The target is bacterial 5-hydroxyisourate hydrolase, an enzyme of uric acid breakdown. The binding site spans several strands and their neighbouring loops, and the binder is a nanobody with three binding loops, CDR1 to CDR3.

Target sequence: MTHLTTHVLDSVCGEPAAGIAVTLAAAATPLAHGATDSDGRLALGPDRLEPGEYSLTFRTGDYFAARGTASFHPSVTVTFTVDDSGRHLHVPLLLSPFAYSTYRGS

Starting nanobody: EVQLVESGGGVVQPGGSLRLSCAASGFTGGVLMMYWYRQAAGIERELIAYIIINGYKEYVDSVKGRFTISRDNSENTMYLQMNSLRAEDTGLYYCARLTVTEDDDGYDEKVYKHWGQGTLVTVSS

The predicted pose of the binder on its target:
Amino acid sequence: MTHLTTHVLDSVCGEPAAGIAVTLAAAATPLAHGATDSDGRLALGPDRLEPGEYSLTFRTGDYFAARGTASFHPSVTVTFTVDDSGRHLHVPLLLSPFAYSTYRGS
Amino acid sequence: EVQLVESGGGVVQPGGSLRLSCAASGFTGGVLMMYWYRQAAGIERELIAYIIINGYKEYVDSVKGRFTISRDNSENTMYLQMNSLRAEDTGLYYCARLTVTEDDDGYDEKVYKHWGQGTLVTVSS
Repeated sequence: MTHLTTHVLDSVCGEPAAGIAVTLAAAATPLAHGATDSDGRLALGPDRLEPGEYSLTFRTGDYFAARGTASFHPSVTVTFTVDDSGRHLHVPLLLSPFAYSTYRGS
Repeated sequence: EVQLVESGGGVVQPGGSLRLSCAASGFTGGVLMMYWYRQAAGIERELIAYIIINGYKEYVDSVKGRFTISRDNSENTMYLQMNSLRAEDTGLYYCARLTVTEDDDGYDEKVYKHWGQGTLVTVSS
């Protein structure tokens, strides 16, 4: 049961963005790597993260390049805090070629 | 129950303007995206504009500079201001909304796309 999950949506049509490489890091130290599945989802890292600051880096430029779509961001990095509650954390990404948005689902 | 209701369509001469509205009701989840689509007779529905949760807006080339998407943050209403209308803008205009709800079992979010019923825009001389 993984502490951290993400979900990447392609904003143009509201469809999942599959095959996006994602790296979880604490400060500058990578902890885990993966890619979004066919539903745009990824569970990443250990079952428990220690409290602190972390980042997810999404290789979004590669996603658009593979589709022949011009885009602005080569990657997107989202920083977030893990508290001492041990609660599951979901960090999603809404992705457009020249913009992105993130929000906390819970 | 979530409902999207478009209004403001009508008959207008080329070069004229219309303002479409999309009113949402019964909605309790988070709104991620809002869209305008149009469908001309015999053609598949096409996306013409969208606005994401952070306010970023994008348009297809055929309407850039003529159409403006906007929203009322507190009223769940989205607008499409259509200026310099052309005969090829004739069609049924739909709003759509992408929303998210959280699953209580602590798993991932659920994402839904909702559609309105459409409002007719006719541009003819």

The site includes target His7, Leu9, Arg41, His90 and Leu94 on strands, with Ser11, Val12 and Tyr103 in loops. Numbering runs sequentially along each chain, not by an antibody scheme. Every structure and binding outcome here is computed, not measured. Each design swaps nanobody residues in the current lead, initially the starting sequence, and is compared with it.

## Design 1: position 109

What happens when p.Glu109Tyr replaces a CDR3 acid with an aromatic ring?

Result: Predicted affinity falls. Glu109 hydrogen-bonds to target His7, His90 and Tyr103, and through its backbone to target Arg41. The tyrosine variant cannot be placed reliably, perhaps because a bulky ring cannot reproduce that network. Glutamate stays.

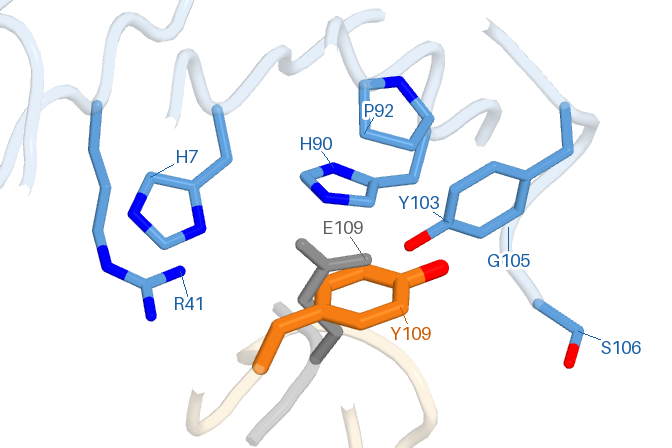
The p.Glu109Tyr swap, old side chain gray and new orange, with target His7, Arg41, His90 and Tyr103 in blue. Throughout, dashed lines are the polar contacts of just the one model drawn; the description keeps to bonds found in a majority of the models.

## Design 2: position 33

How does CDR1 respond to the larger side chain of p.Met33Trp?

Result: The modelled interaction gets weaker. Met33 rests against target Ser11, whereas tryptophan leaves the binding geometry uncertain. A rigid double ring may need more room than flexible methionine, which is retained.

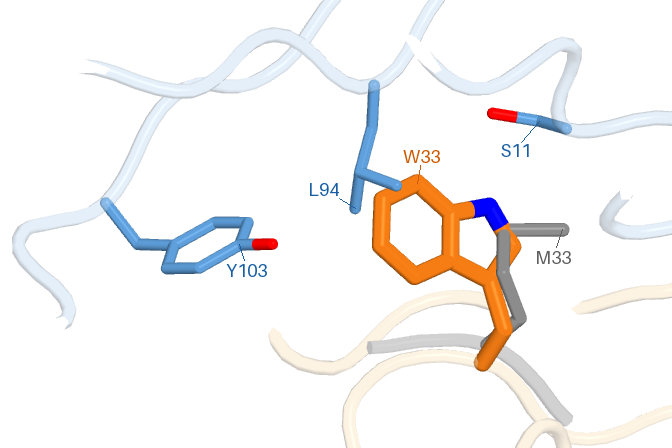
The p.Met33Trp variant laid onto the earlier pose, with target Ser11, Leu94 and Tyr103.

## Design 3: position 102

What does p.Glu102Tyr, another acid-to-ring swap in CDR3, do?

Result: Predicted affinity holds steady. Tyrosine keeps the contact with target Gly105 and trades a hydrogen bond to target Ser106 for packing against His90. Elsewhere, nanobody Val100 and Glu109 lose their packing with target Tyr103, and nanobody Asp108 loses its salt bridge to target Arg41. Gains and losses may cancel, and the current lead stands.

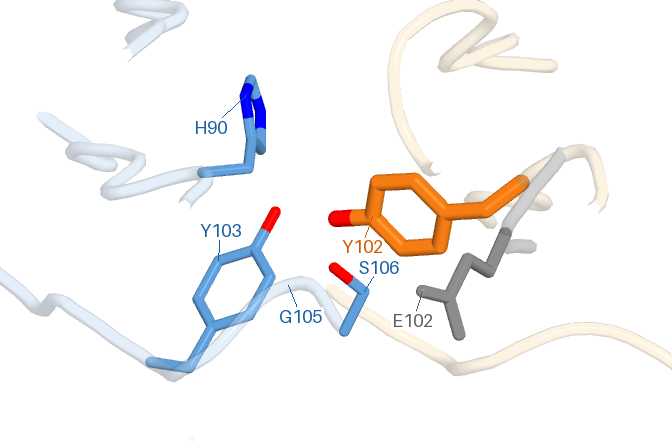
The p.Glu102Tyr swap with target His90, Tyr103, Gly105 and Ser106.

## Design 4: position 30

What follows when p.Gly30Leu adds a side chain to CDR1?

Result: The swap is expected to enhance affinity and joins the current lead. Glycine has no lasting contact, while leucine reaches target Tyr103, plausibly shielding part of its ring from water. Nanobody Tyr107 also gains a hydrogen bond to the backbone of target Thr2.

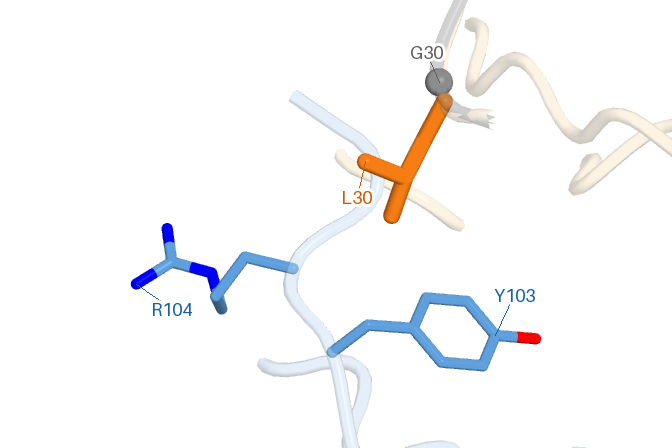
The p.Gly30Leu swap with target Tyr103 and Arg104.

## Design 5: position 109

How does p.Glu109Gln fare, keeping this CDR3 residue's shape without its charge?

Result: Predicted affinity falls sharply, so the swap is dropped. Glutamate bonds to target His7, His90 and Tyr103, but glutamine yields no dependable arrangement. Its amide replaces an acceptor oxygen with a donor group, suggesting that these partners favor a carboxylate.

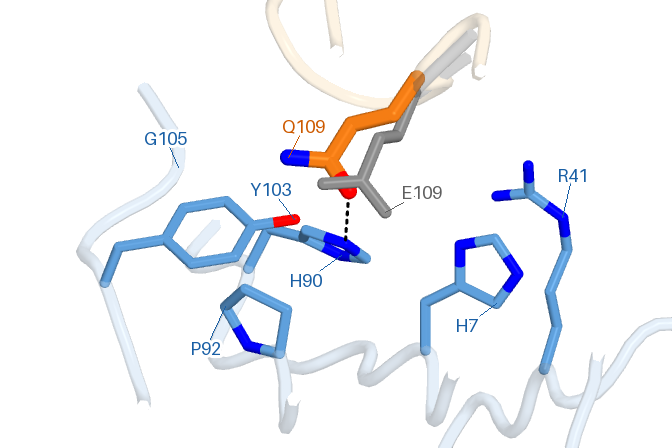
The p.Glu109Gln swap with target His7, Arg41, His90 and Tyr103.

## Design 6: position 35

Does removing a CDR1 hydroxyl with p.Tyr35Phe matter?

Result: The modelled interaction is about as strong as before. Hydrogen bonds to the backbone of target Ser11 and Gly14 give way to contact with Cys13. Nanobody Tyr56 gains contact with target Ser96, while nanobody Leu98 and Tyr107 lose their links to target Gly14 and Thr2, respectively. New packing may offset the losses. Tyr35 stays.

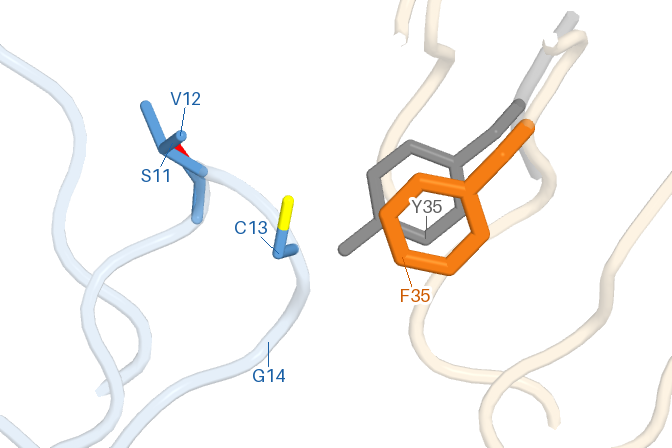
The p.Tyr35Phe swap with target Ser11, Val12, Cys13 and Gly14.

## Design 7: position 109

What about a hydrophobic side chain in CDR3, with p.Glu109Leu?

Result: This is predicted to weaken binding greatly and is set aside. Leucine's side chain cannot form glutamate's hydrogen bonds to target His7, His90 and Tyr103, which probably explains why no trustworthy complex emerges.

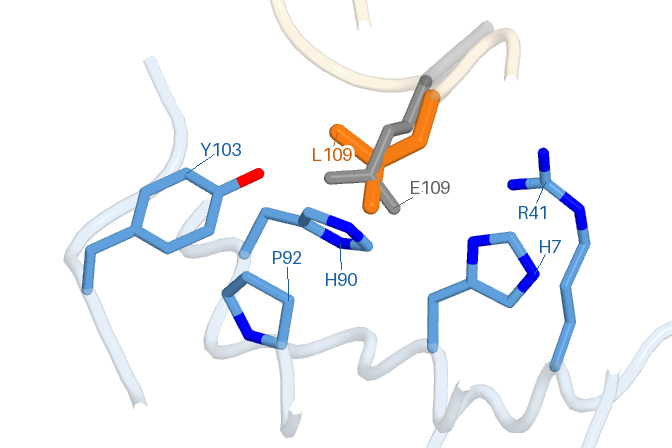
The p.Glu109Leu swap with target His7, Arg41, His90 and Tyr103.

## Design 8: position 104

What comes of lengthening a CDR3 acid with p.Asp104Glu?

Result: Expected affinity is essentially unchanged. Neither residue touches the target consistently, so the extra carbon seems to have little to act on. Aspartate remains.

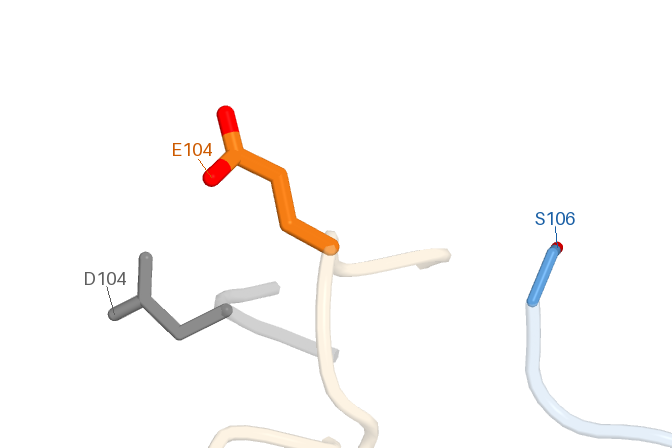
The p.Asp104Glu swap with target Ser106.

## Design 9: position 109

How does a small polar residue perform in CDR3, with p.Glu109Ser?

Result: The modelled interaction gets much weaker, and the nanobody's placement becomes uncertain. Serine can hydrogen-bond, but it is uncharged and probably too short to span target His7, His90 and Tyr103. The current lead keeps glutamate.

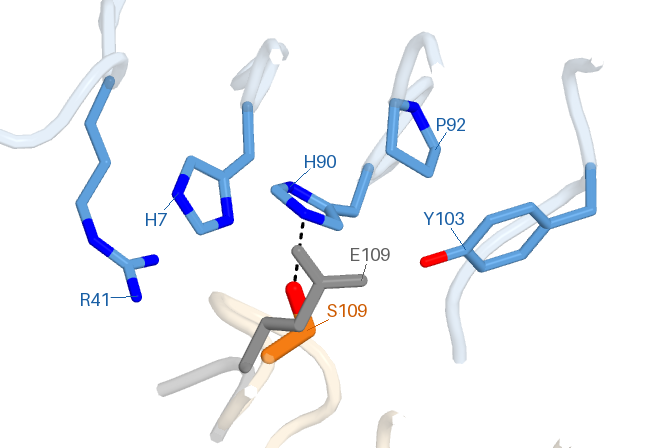
The p.Glu109Ser swap with target His7, Arg41, His90 and Tyr103.

## Design 10: position 102

What does a plain aromatic ring do in CDR3, with p.Glu102Phe?

Result: Predicted affinity rises, and the swap is carried forward. Glutamate here contacts only target Gly105, whereas phenylalanine lies along Tyr103, Arg104 and Gly105. That broader contact seems to outweigh losing the bond from nanobody Tyr107 to target Thr2. Tyrosine's neutral showing may reflect its hydroxyl or the absence of nanobody Leu30 in that design.

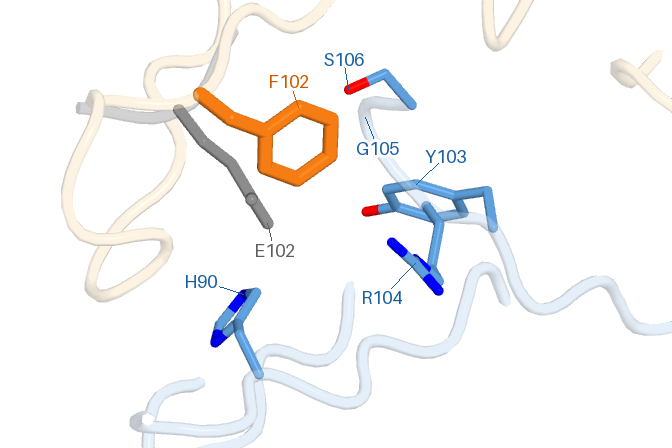
The p.Glu102Phe swap with target Tyr103, Arg104 and Gly105.

## Design 11: position 33

What if p.Met33Arg brings a positive charge into CDR1?

Result: The swap is expected to reduce affinity substantially and is not kept. Methionine now touches target Ser11 and Leu94, while arginine gives no reliable fit. A long, charged side chain is probably hard to accommodate beside that leucine.

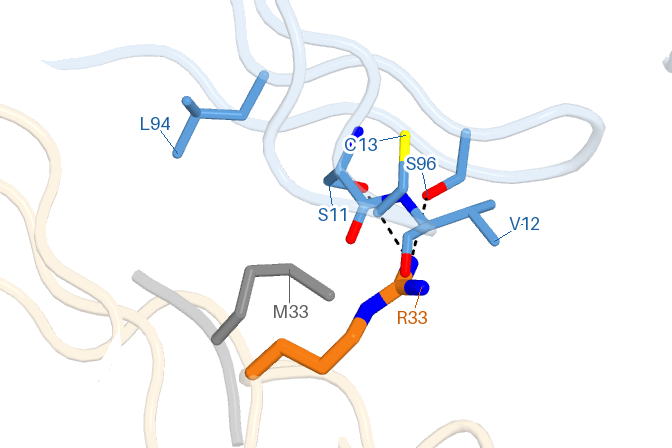
The p.Met33Arg swap with target Ser11, Val12, Leu94 and Ser96.

## Design 12: positions 50 and 107

How do p.Tyr50Phe in CDR2 and p.Tyr107Asp in CDR3 fare together?

Result: Predicted binding stays level, and neither is adopted. Tyr50 only grazes the target at this stage, while Phe50 settles against target Ser11 and Val12. Asp107 keeps tyrosine's contact with target His88 and adds a hydrogen bond to it, and nanobody Tyr56 meets target Ser96. These added contacts do not explain the flat outcome.

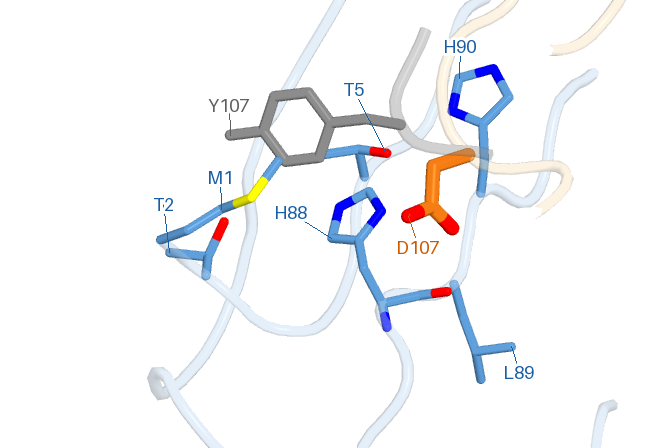
The p.Tyr107Asp swap with target Thr2, His88 and His90.

## Design 13: position 56

What is the effect of removing a CDR2 hydroxyl with p.Tyr56Phe?

Result: Modelled affinity hardly moves. Both rings lean on target Ala99, and phenylalanine also touches target Phe98. The ring may matter more here than its hydroxyl. Tyr56 stays.

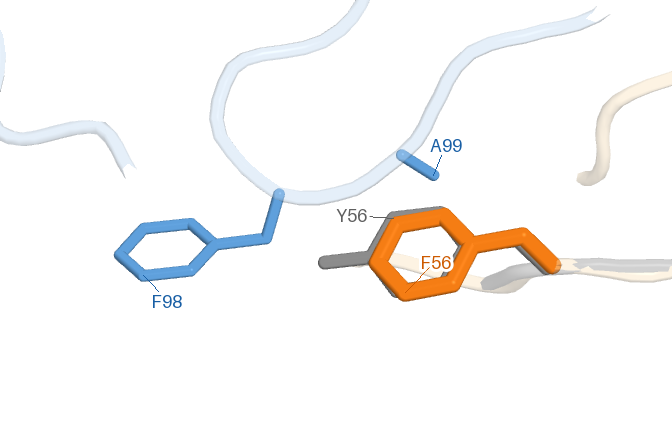
The p.Tyr56Phe swap with target Phe98 and Ala99.

## Design 14: positions 33 and 52

What happens with two smaller side chains, p.Met33Val in CDR1 and p.Ile52Thr in CDR2?

Result: The modelled interaction gets much stronger, and both enter the current lead. Val33 keeps methionine's contacts with target Ser11 and Leu94. Ile52 presses on target Leu94, whereas Thr52 only brushes Ser11, Leu94 and Ser96. Nanobody Tyr50 gains contact with target Ser11 and a hydrogen bond to target Ser96, which nanobody Tyr56 now touches too. Smaller residues may let their neighbours settle closer, but neither swap can be credited alone.

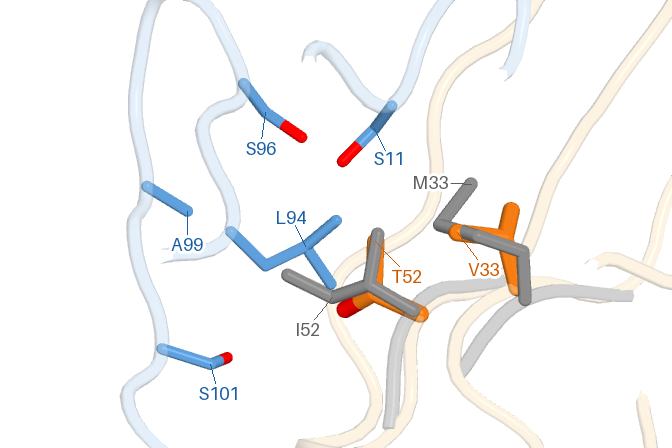
The p.Met33Val and p.Ile52Thr swaps with target Ser11, Leu94 and Ser96.

## Design 15: position 32

How does CDR1 take to p.Leu32Pro?

Result: Predicted affinity falls steeply, so leucine stays. Both residues touch target Tyr103, and the contacts do not explain the loss. Proline restricts the backbone and lacks an amide hydrogen, so it may strain the loop.

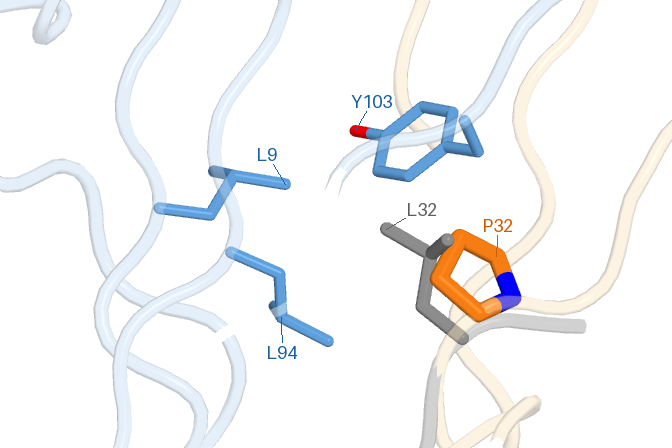
The p.Leu32Pro swap with target Leu9, Leu94 and Tyr103.

## Design 16: position 57

Does trading a CDR2 charge for a hydrophobic group, with p.Lys57Ile, change anything?

Result: Computed affinity is much the same. Neither side chain engages the target steadily, which probably accounts for the indifference. Lysine is retained.

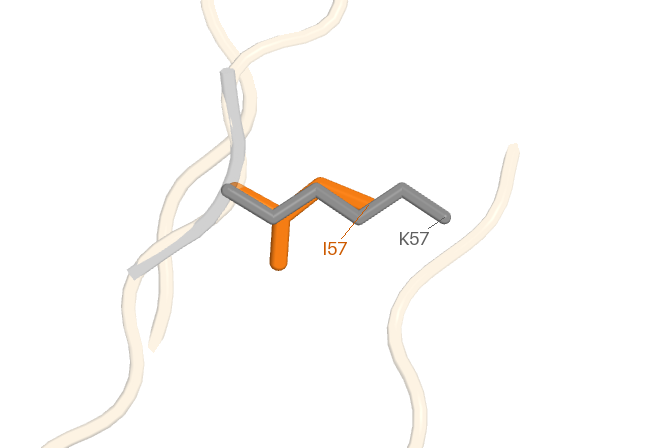
The p.Lys57Ile swap, with no target residue near enough to draw.

## Design 17: positions 30 and 111

What comes of pairing p.Leu30Arg in CDR1 with p.Val111Leu in CDR3?

Result: The pair is predicted to weaken binding greatly and is discarded. Arg30 still touches target Tyr103 and adds a hydrogen bond to the backbone of target Arg104. Leu111 still meets target Leu9, and nanobody Tyr37 gains contact with target Cys13. However, nanobody Tyr50 and Leu98 lose contact with target Val12 and Gly14, respectively, and nanobody Glu109 loses its backbone bond to target Arg41. The interface may shift as a whole, though the two swaps' effects cannot be separated.

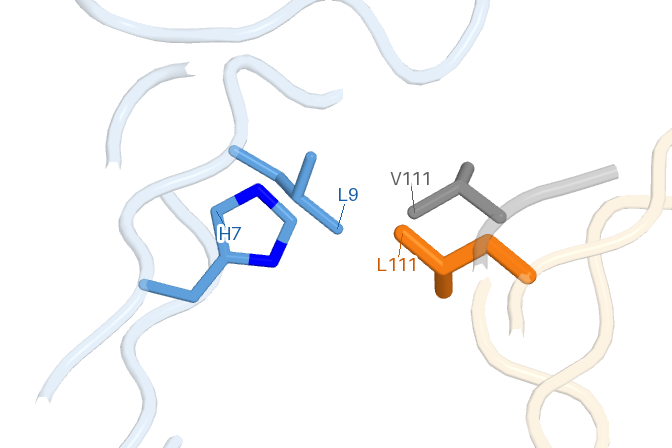
The p.Val111Leu swap with target His7 and Leu9.

## What the target wants

The best overall is design 14, which carries p.Gly30Leu, p.Met33Val, p.Ile52Thr and p.Glu102Phe. Its predicted binding is far stronger than the starting nanobody's, and its interface is modelled with moderate confidence.

Final nanobody: EVQLVESGGGVVQPGGSLRLSCAASGFTGLVLVMYWYRQAAGIERELIAYITINGYKEYVDSVKGRFTISRDNSENTMYLQMNSLRAEDTGLYYCARLTVTFDDDGYDEKVYKHWGQGTLVTVSS

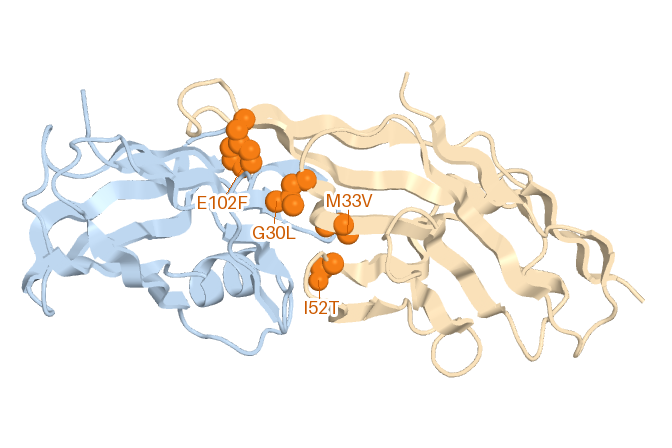
The whole final complex, target pale blue and nanobody pale orange, with side chains that differ from the start as orange spheres.

Most clearly, the predictions favor glutamate at nanobody position 109, bonded to target His7, His90 and Tyr103. They also favor hydrophobic side chains around target Tyr103, supplied by nanobody Leu30, Leu32, Val100 and Phe102. Near target Ser11 and Leu94, they prefer the compact nanobody pair Val33 and Thr52, with the rings of Tyr50 and Tyr56 alongside.

Phenylalanine appears tolerated at nanobody positions 35 and 56, as do the swaps tried at 57 and 104. The predictions argue against replacing nanobody Glu109, placing a bulky or positively charged residue at 33, putting proline at 32, or combining Arg30 with Leu111.